# Side-chain requirements for a minibinder against a SiaC family protein

The starting design is a helical minibinder of 64 residues that has no confidently predicted position on its target, a SiaC family regulatory phosphoprotein domain-containing protein from Verrucomicrobiota. All structures and binding effects described here are model predictions, and experiments might show otherwise.

Target sequence: MSPLEIPATDYTPHVFEDSKTGVIWFKGEAYPENASAYFQPIMEWMRSRIGEKQPLKLAFSLDYLNTSSTKALLDLLALLEAYHQQGGKVSVIWYYQSDLEVMKETGEELLHDFSLPRLLEPLGRLT

Starting design: MTPEERLHALLLEQLPKALTEEELAEGEEKMREFAHREGISEKELEDHLRVFRIQVRFRWAAMQ

Each variant makes one substitution in the best binder so far, called the reference, and is compared with it.

## Helices 1 and 3 of the binder

L11M exchanges a leucine in helix 1, whose contacts cannot be assigned, for the more flexible methionine. Predicted binding is essentially unchanged, and the starting design remains the reference. The variant also lacks a reliable placement, so the structure offers no explanation.

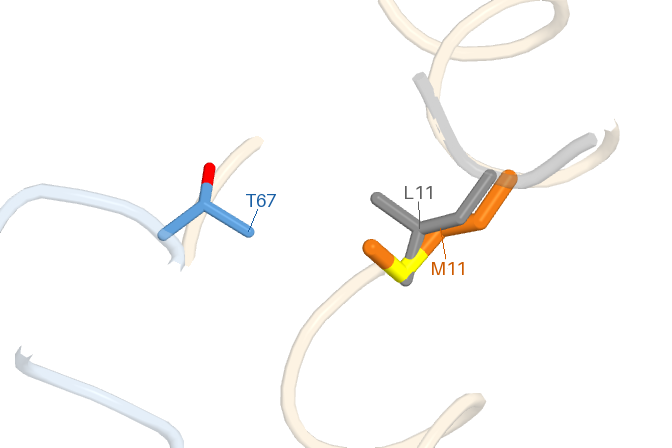
L11M is shown with target T67, with the old side chain in gray, the new one in orange and the target residue in blue. In every panel, a dashed line is a polar contact in that particular model; the description keeps to bonds found in a majority of the models.

R57E reverses the charge of an arginine in helix 3, again with no established partners. Computed binding goes down, and arginine is kept. The added negative charge may be unwelcome, but neither complex is defined well enough to say.

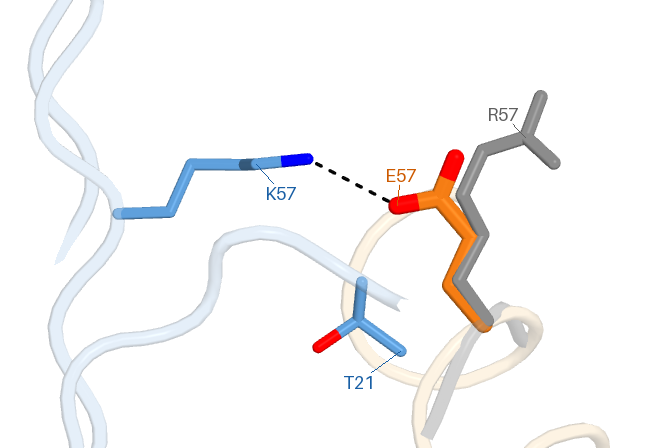
R57E is shown with target T21 and K57, with the old binder laid onto the new pose.

R50K replaces another helix 3 arginine of uncertain contacts with lysine. Predicted binding is improved, and the variant becomes the reference. The binder now takes up a defined position, with K50 lying against target L74 and E109 and forming a salt bridge with target D113. Both residues are positive, so the advantage probably lies in the shorter reach or smaller charged group of lysine.

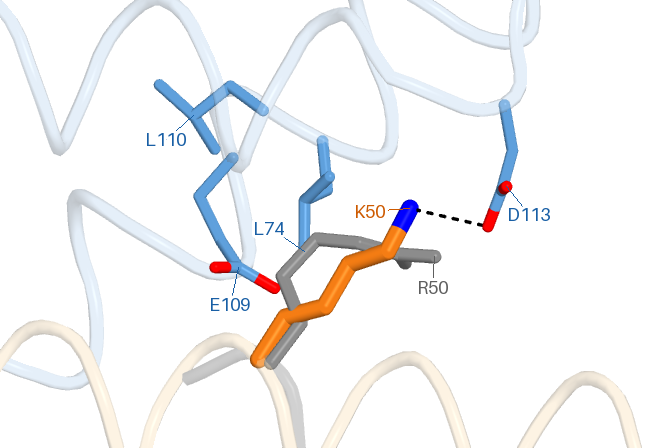
R50K appears beside target L74, E109, L110 and D113.

## Helix 3 along the target's loops and helices

Q55L puts leucine in place of a helix 3 glutamine that hydrogen-bonds to the backbone of target loop residues L65 and N66, bonds to target T70, and rests against target N66 and T67. The predicted effect is strongly negative, and the variant is dropped. It has no dependable binding position, plausibly because a leucine side chain cannot replace the amide's hydrogen bonds.

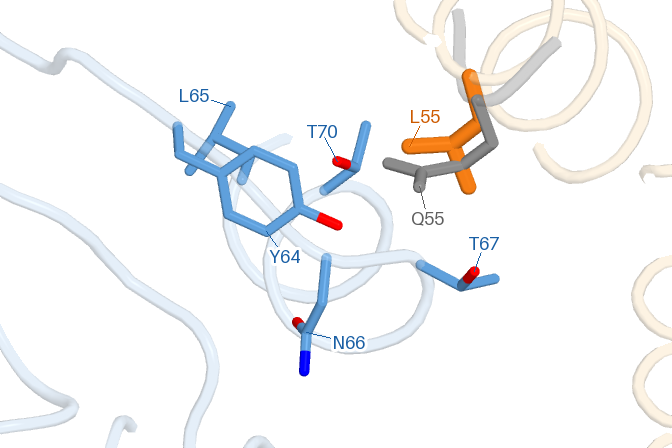
Q55L is drawn with target Y64, L65, N66, T67 and T70.

K50E reverses the charge of the lysine that contacts target L74 and E109 and pairs with target D113. By the model, this variant is far less likely to bind, so lysine stays. The placement becomes uncertain, as might be expected if glutamate is repelled by the target's acidic E109 and D113.

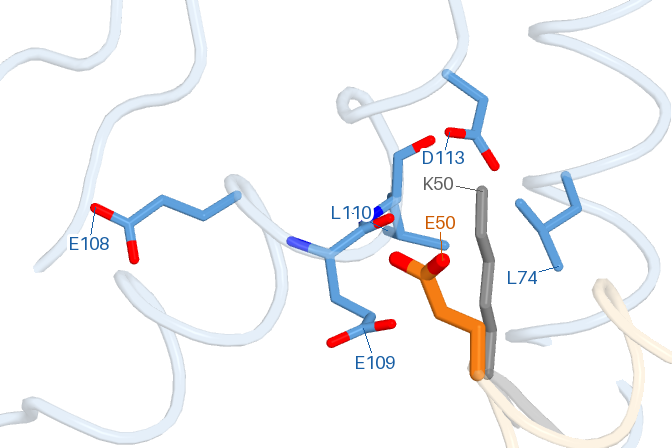
K50E, laid onto the earlier design's pose, is shown with target L74, E108, E109, L110 and D113.

Further along helix 3, F58L substitutes leucine for a phenylalanine that touches target Y64, V102 and M103. Computed binding goes up, and the new reference carries R50K+F58L. Leucine retains target Y64 and V102 but loses M103, while binder Q55 gains a hydrogen bond to target T67. The smaller hydrophobic residue may let the helix settle in a way that better suits the glutamine.

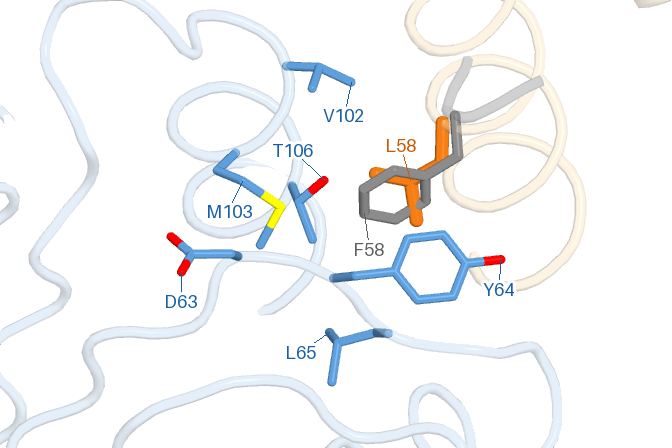
F58L is shown among target D63, Y64, L65, V102, M103 and T106.

A61M lengthens an alanine near the end of helix 3 that sits against target V102. The substitution is computed to be unfavorable and is not retained. Methionine reaches target L100 as well as V102, so lost contact does not explain the result. Confining a long, flexible side chain may cost more than the added contact returns.

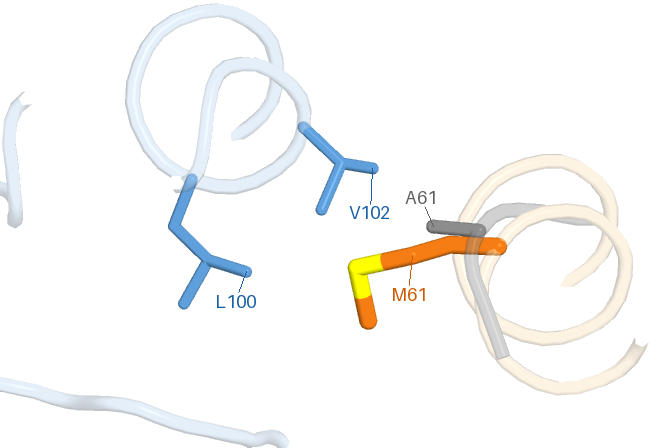
A61M appears with target L100 and V102.

Q55L is now made in the R50K+F58L background, where the glutamine bonds to target T67 as well as to T70 and the backbone of L65 and N66. Predicted binding is greatly reduced, and the reference stands. The binder again loses its defined position, which suggests that F58L does not relieve the dependence on these hydrogen bonds.

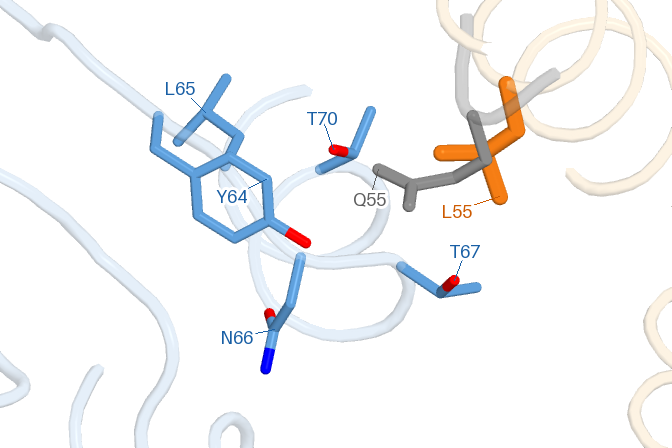
Q55L is shown beside target Y64, L65, N66, T67 and T70.

V51H introduces a polar ring where a helix 3 valine nestles against T67, T70 and K71 on a target helix. Computed binding goes down sharply, and valine is kept. No reliable arrangement emerges for the variant, perhaps because histidine is too large for the space between the two helices.

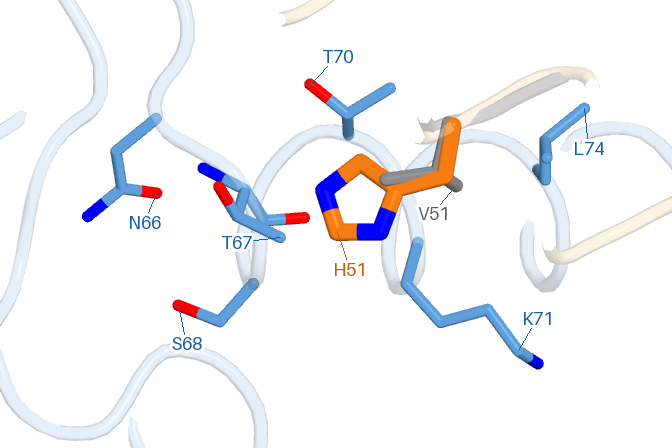
V51H, laid onto the earlier design's pose, is drawn with target N66, T67, S68, T70, K71 and L74.

## Binder helix 2 and the surface around target T67

E22D shortens a glutamate in helix 2 that makes no persistent contact with the target. Predicted binding stays about level, leaving the reference as it is. Aspartate finds no lasting partner either, consistent with a conservative change outside the interface.

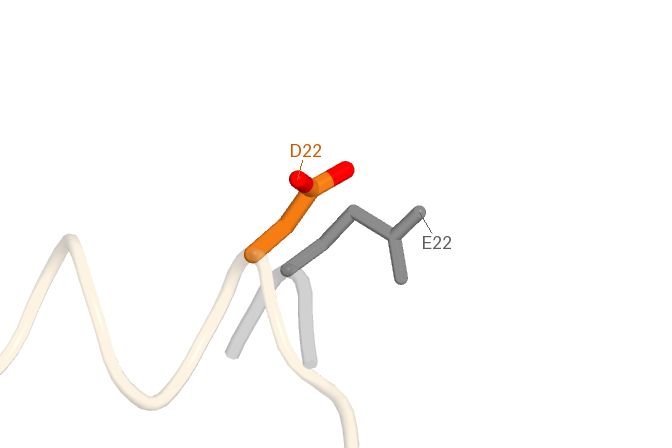
E22D is shown with no target residue close enough to be drawn.

V51L places a larger, still hydrophobic residue at the valine that meets target T67, T70 and K71. The change is computed to be highly unfavorable and is discarded. Leucine touches target T67 and T70 but not K71. Binder D47 also ceases to lie near the like-charged target D75, evidently without enough benefit to compensate. Taken with V51H, this suggests that size and shape constrain position 51, and that hydrophobicity alone is insufficient.

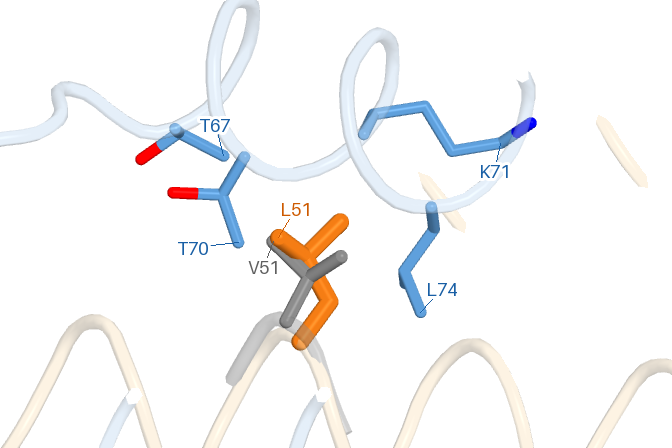
V51L appears with target T67, T70, K71 and L74.

In helix 1, H8W replaces a histidine that only grazes target T67 with tryptophan. Predicted binding is greatly improved, making R50K+F58L+H8W the reference. Tryptophan lies across target T67, S68 and K71, and binder L15 comes into contact with target T67, although binder L58 loses target Y64. The broad indole ring probably covers surface that histidine could not reach, giving helix 1 a larger share of the interface.

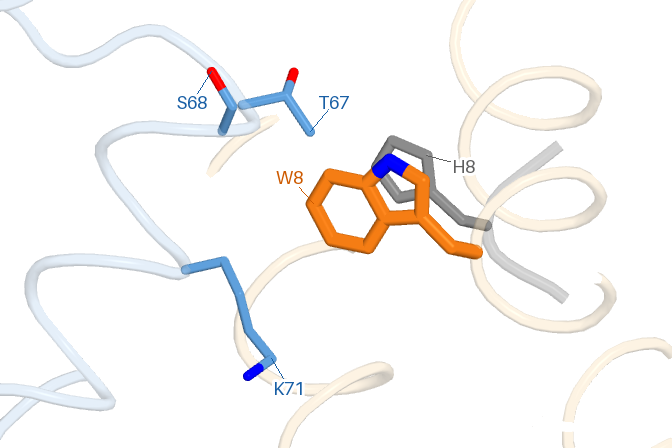
H8W is drawn with target T67, S68 and K71.

Q55Y puts tyrosine at the glutamine that bonds to the target's L65 and N66 backbone and to its T67 and T70. The model makes this variant much less likely to bind, and it is set aside. Tyrosine still touches target N66 and T67 but forms none of those bonds. Binder V51 gains contact with target T67, while binder L12 and L15 lose it. The ring thus seems to disturb helix 1, and its hydroxyl does not stand in for the amide.

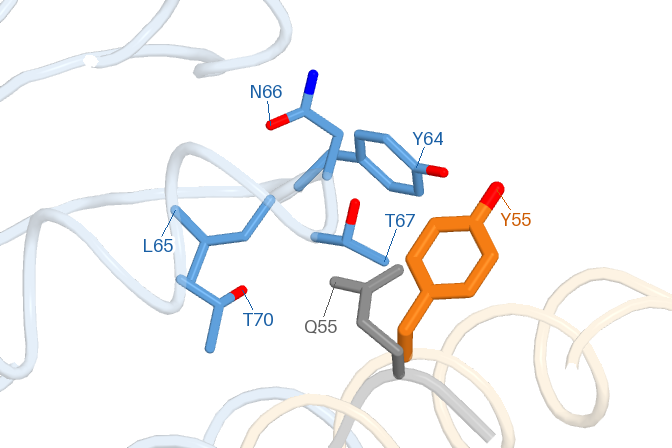
Q55Y is shown among target Y64, L65, N66, T67 and T70.

## The center and edge of the helix 3 contact

R57Y exchanges an arginine that lightly brushes target V102 and E105 for tyrosine. The predicted effect is negative, so arginine remains. Tyrosine keeps only a marginal contact with target V102. Both R57Y and R57E remove a positive charge, so a loose attraction to acidic target residues such as E105 may contribute, although no salt bridge is seen.

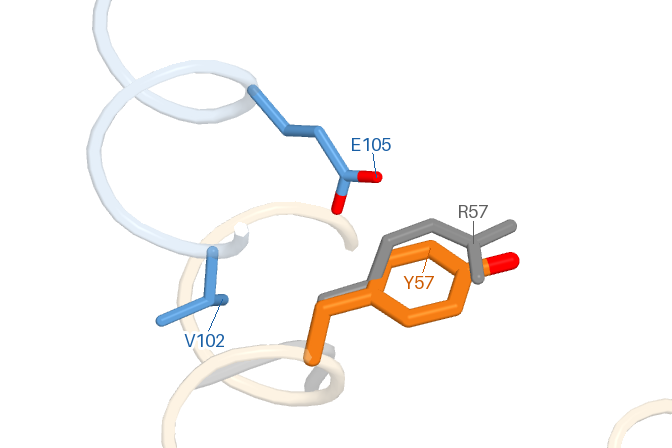
R57Y appears beside target V102 and E105.

Q55V sets a short, branched residue in place of the glutamine bonded to target L65, N66, T67 and T70. Predicted binding is reduced, though less severely than with leucine or tyrosine, and the reference is retained. Valine rests on target T67 and T70 without hydrogen bonds. Its smaller size may be easier to accommodate, leaving the missing bonds as the main cost.

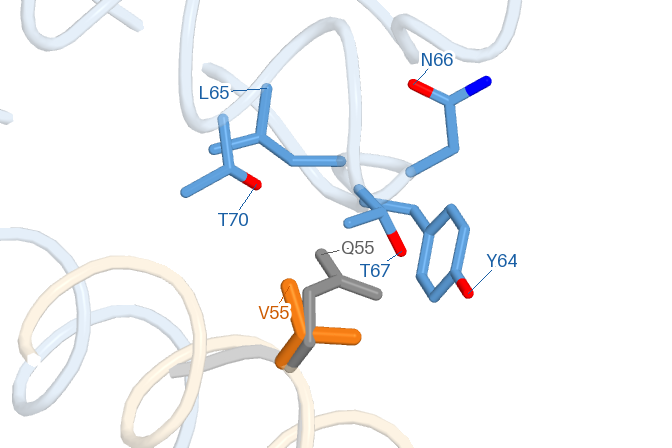
Q55V is drawn with target Y64, L65, N66, T67 and T70.

I54V trims one carbon from an isoleucine that contacts target T70, T106, E109 and L110. Computed binding is about the same, and isoleucine stays in the reference. Valine reaches the same partners, which probably explains the tolerance. Elsewhere, binder K50 gains close contact with target D113, and binder L15 parts from target T67.

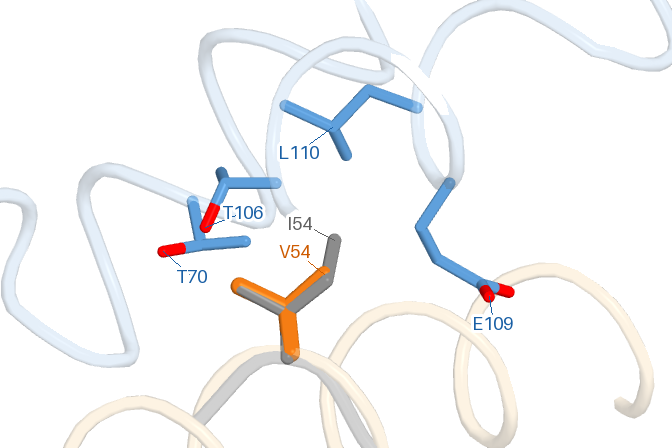
I54V is shown with target T70, T106, E109 and L110.

Q55L is next made with binder W8 present, replacing the amide that bonds to the target's loop backbone, T67 and T70. Computed binding goes down steeply, and glutamine is kept. The variant cannot be placed with confidence, so the added helix 1 contact apparently cannot offset the lost hydrogen bonds.

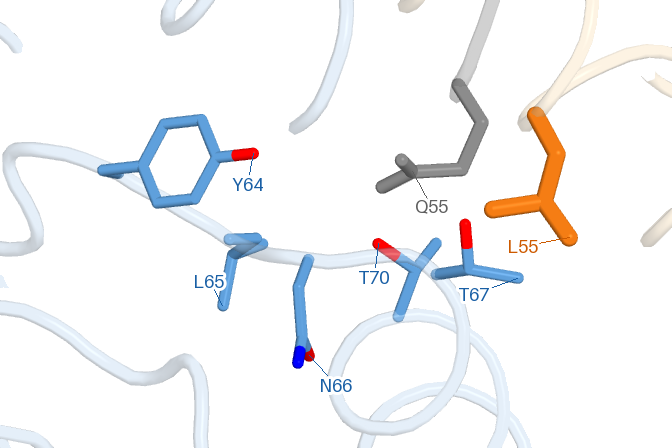
Q55L appears among target Y64, L65, N66, T67 and T70.

K50E is repeated in the same background, where the lysine touches target L74 and E109, bonds to the E109 backbone and pairs with target D113. The predicted effect is strongly negative, and the reference holds. The binder is left without a defined position, once more consistent with repulsion from the target's acidic patch.

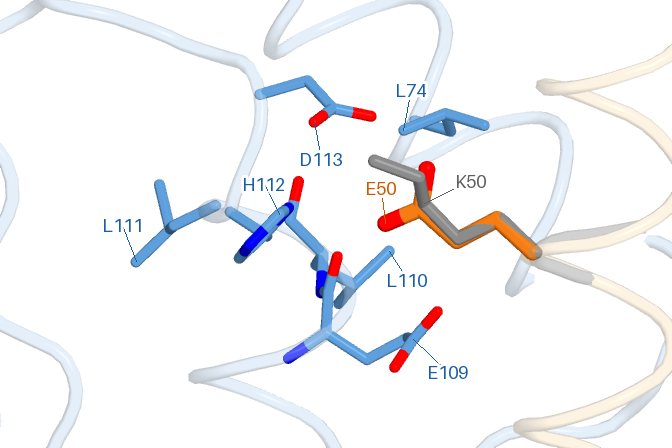
K50E, laid onto the earlier design's pose, is shown with target L74, E109, L110, L111, H112 and D113.

K50P replaces that lysine, with its links to target L74, E109 and D113, by uncharged proline. This is computed to be unfavorable, though less so than glutamate, and is not carried forward. Proline contacts only target L74, which binder D47 no longer touches. Removing the charge is probably milder than reversing it, although proline may also strain the helix.

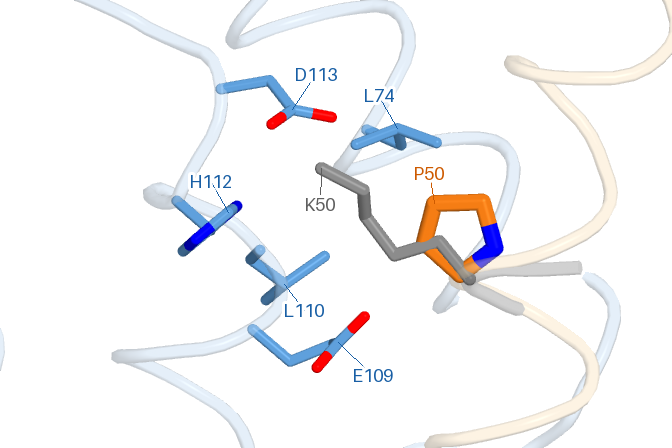
K50P is drawn with target L74, E109, L110, H112 and D113.

## The interface as a whole

The best design is H8W+R50K+F58L. Its predicted binding is greatly improved over the start, and its interface is modelled with confidence.

Final design: MTPEERLWALLLEQLPKALTEEELAEGEEKMREFAHREGISEKELEDHLKVFRIQVRLRWAAMQ

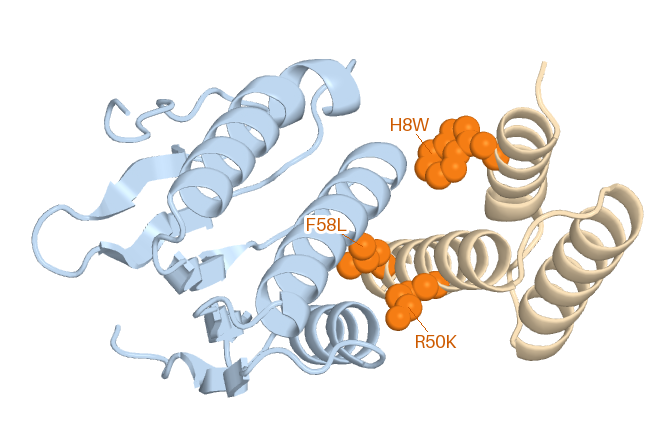
The whole final complex is shown with the target in pale blue, the binder in pale orange and the side chains that differ from the start as orange spheres.

The predictions favor a binder whose helix 3 carries most of the interface, with polar anchors at positions 50 and 55. Lysine is preferred at 50, even over arginine, to meet target E109 and D113. Glutamine is preferred at 55, where its amide bonds to the target's L65 and N66 backbone and to its T67 and T70.

Around these anchors, the model favors nonpolar residues of modest size: valine at binder position 51, isoleucine or valine at 54, and leucine at 58 and alanine at 61 against target V102. Added bulk is favored at position 8 in helix 1, where tryptophan covers target T67, S68 and K71. Other modelled contacts remain untested by substitution: binder L12 and L15 on target T67, binder D47 on target L74, and a salt bridge from binder R53 to target E109.

The predictions argue most strongly against a negative charge at binder position 50, larger residues at 51 and the loss of the hydrogen-bonding amide at 55. They also disfavor proline at 50, methionine at 61 and giving up the arginine at 57.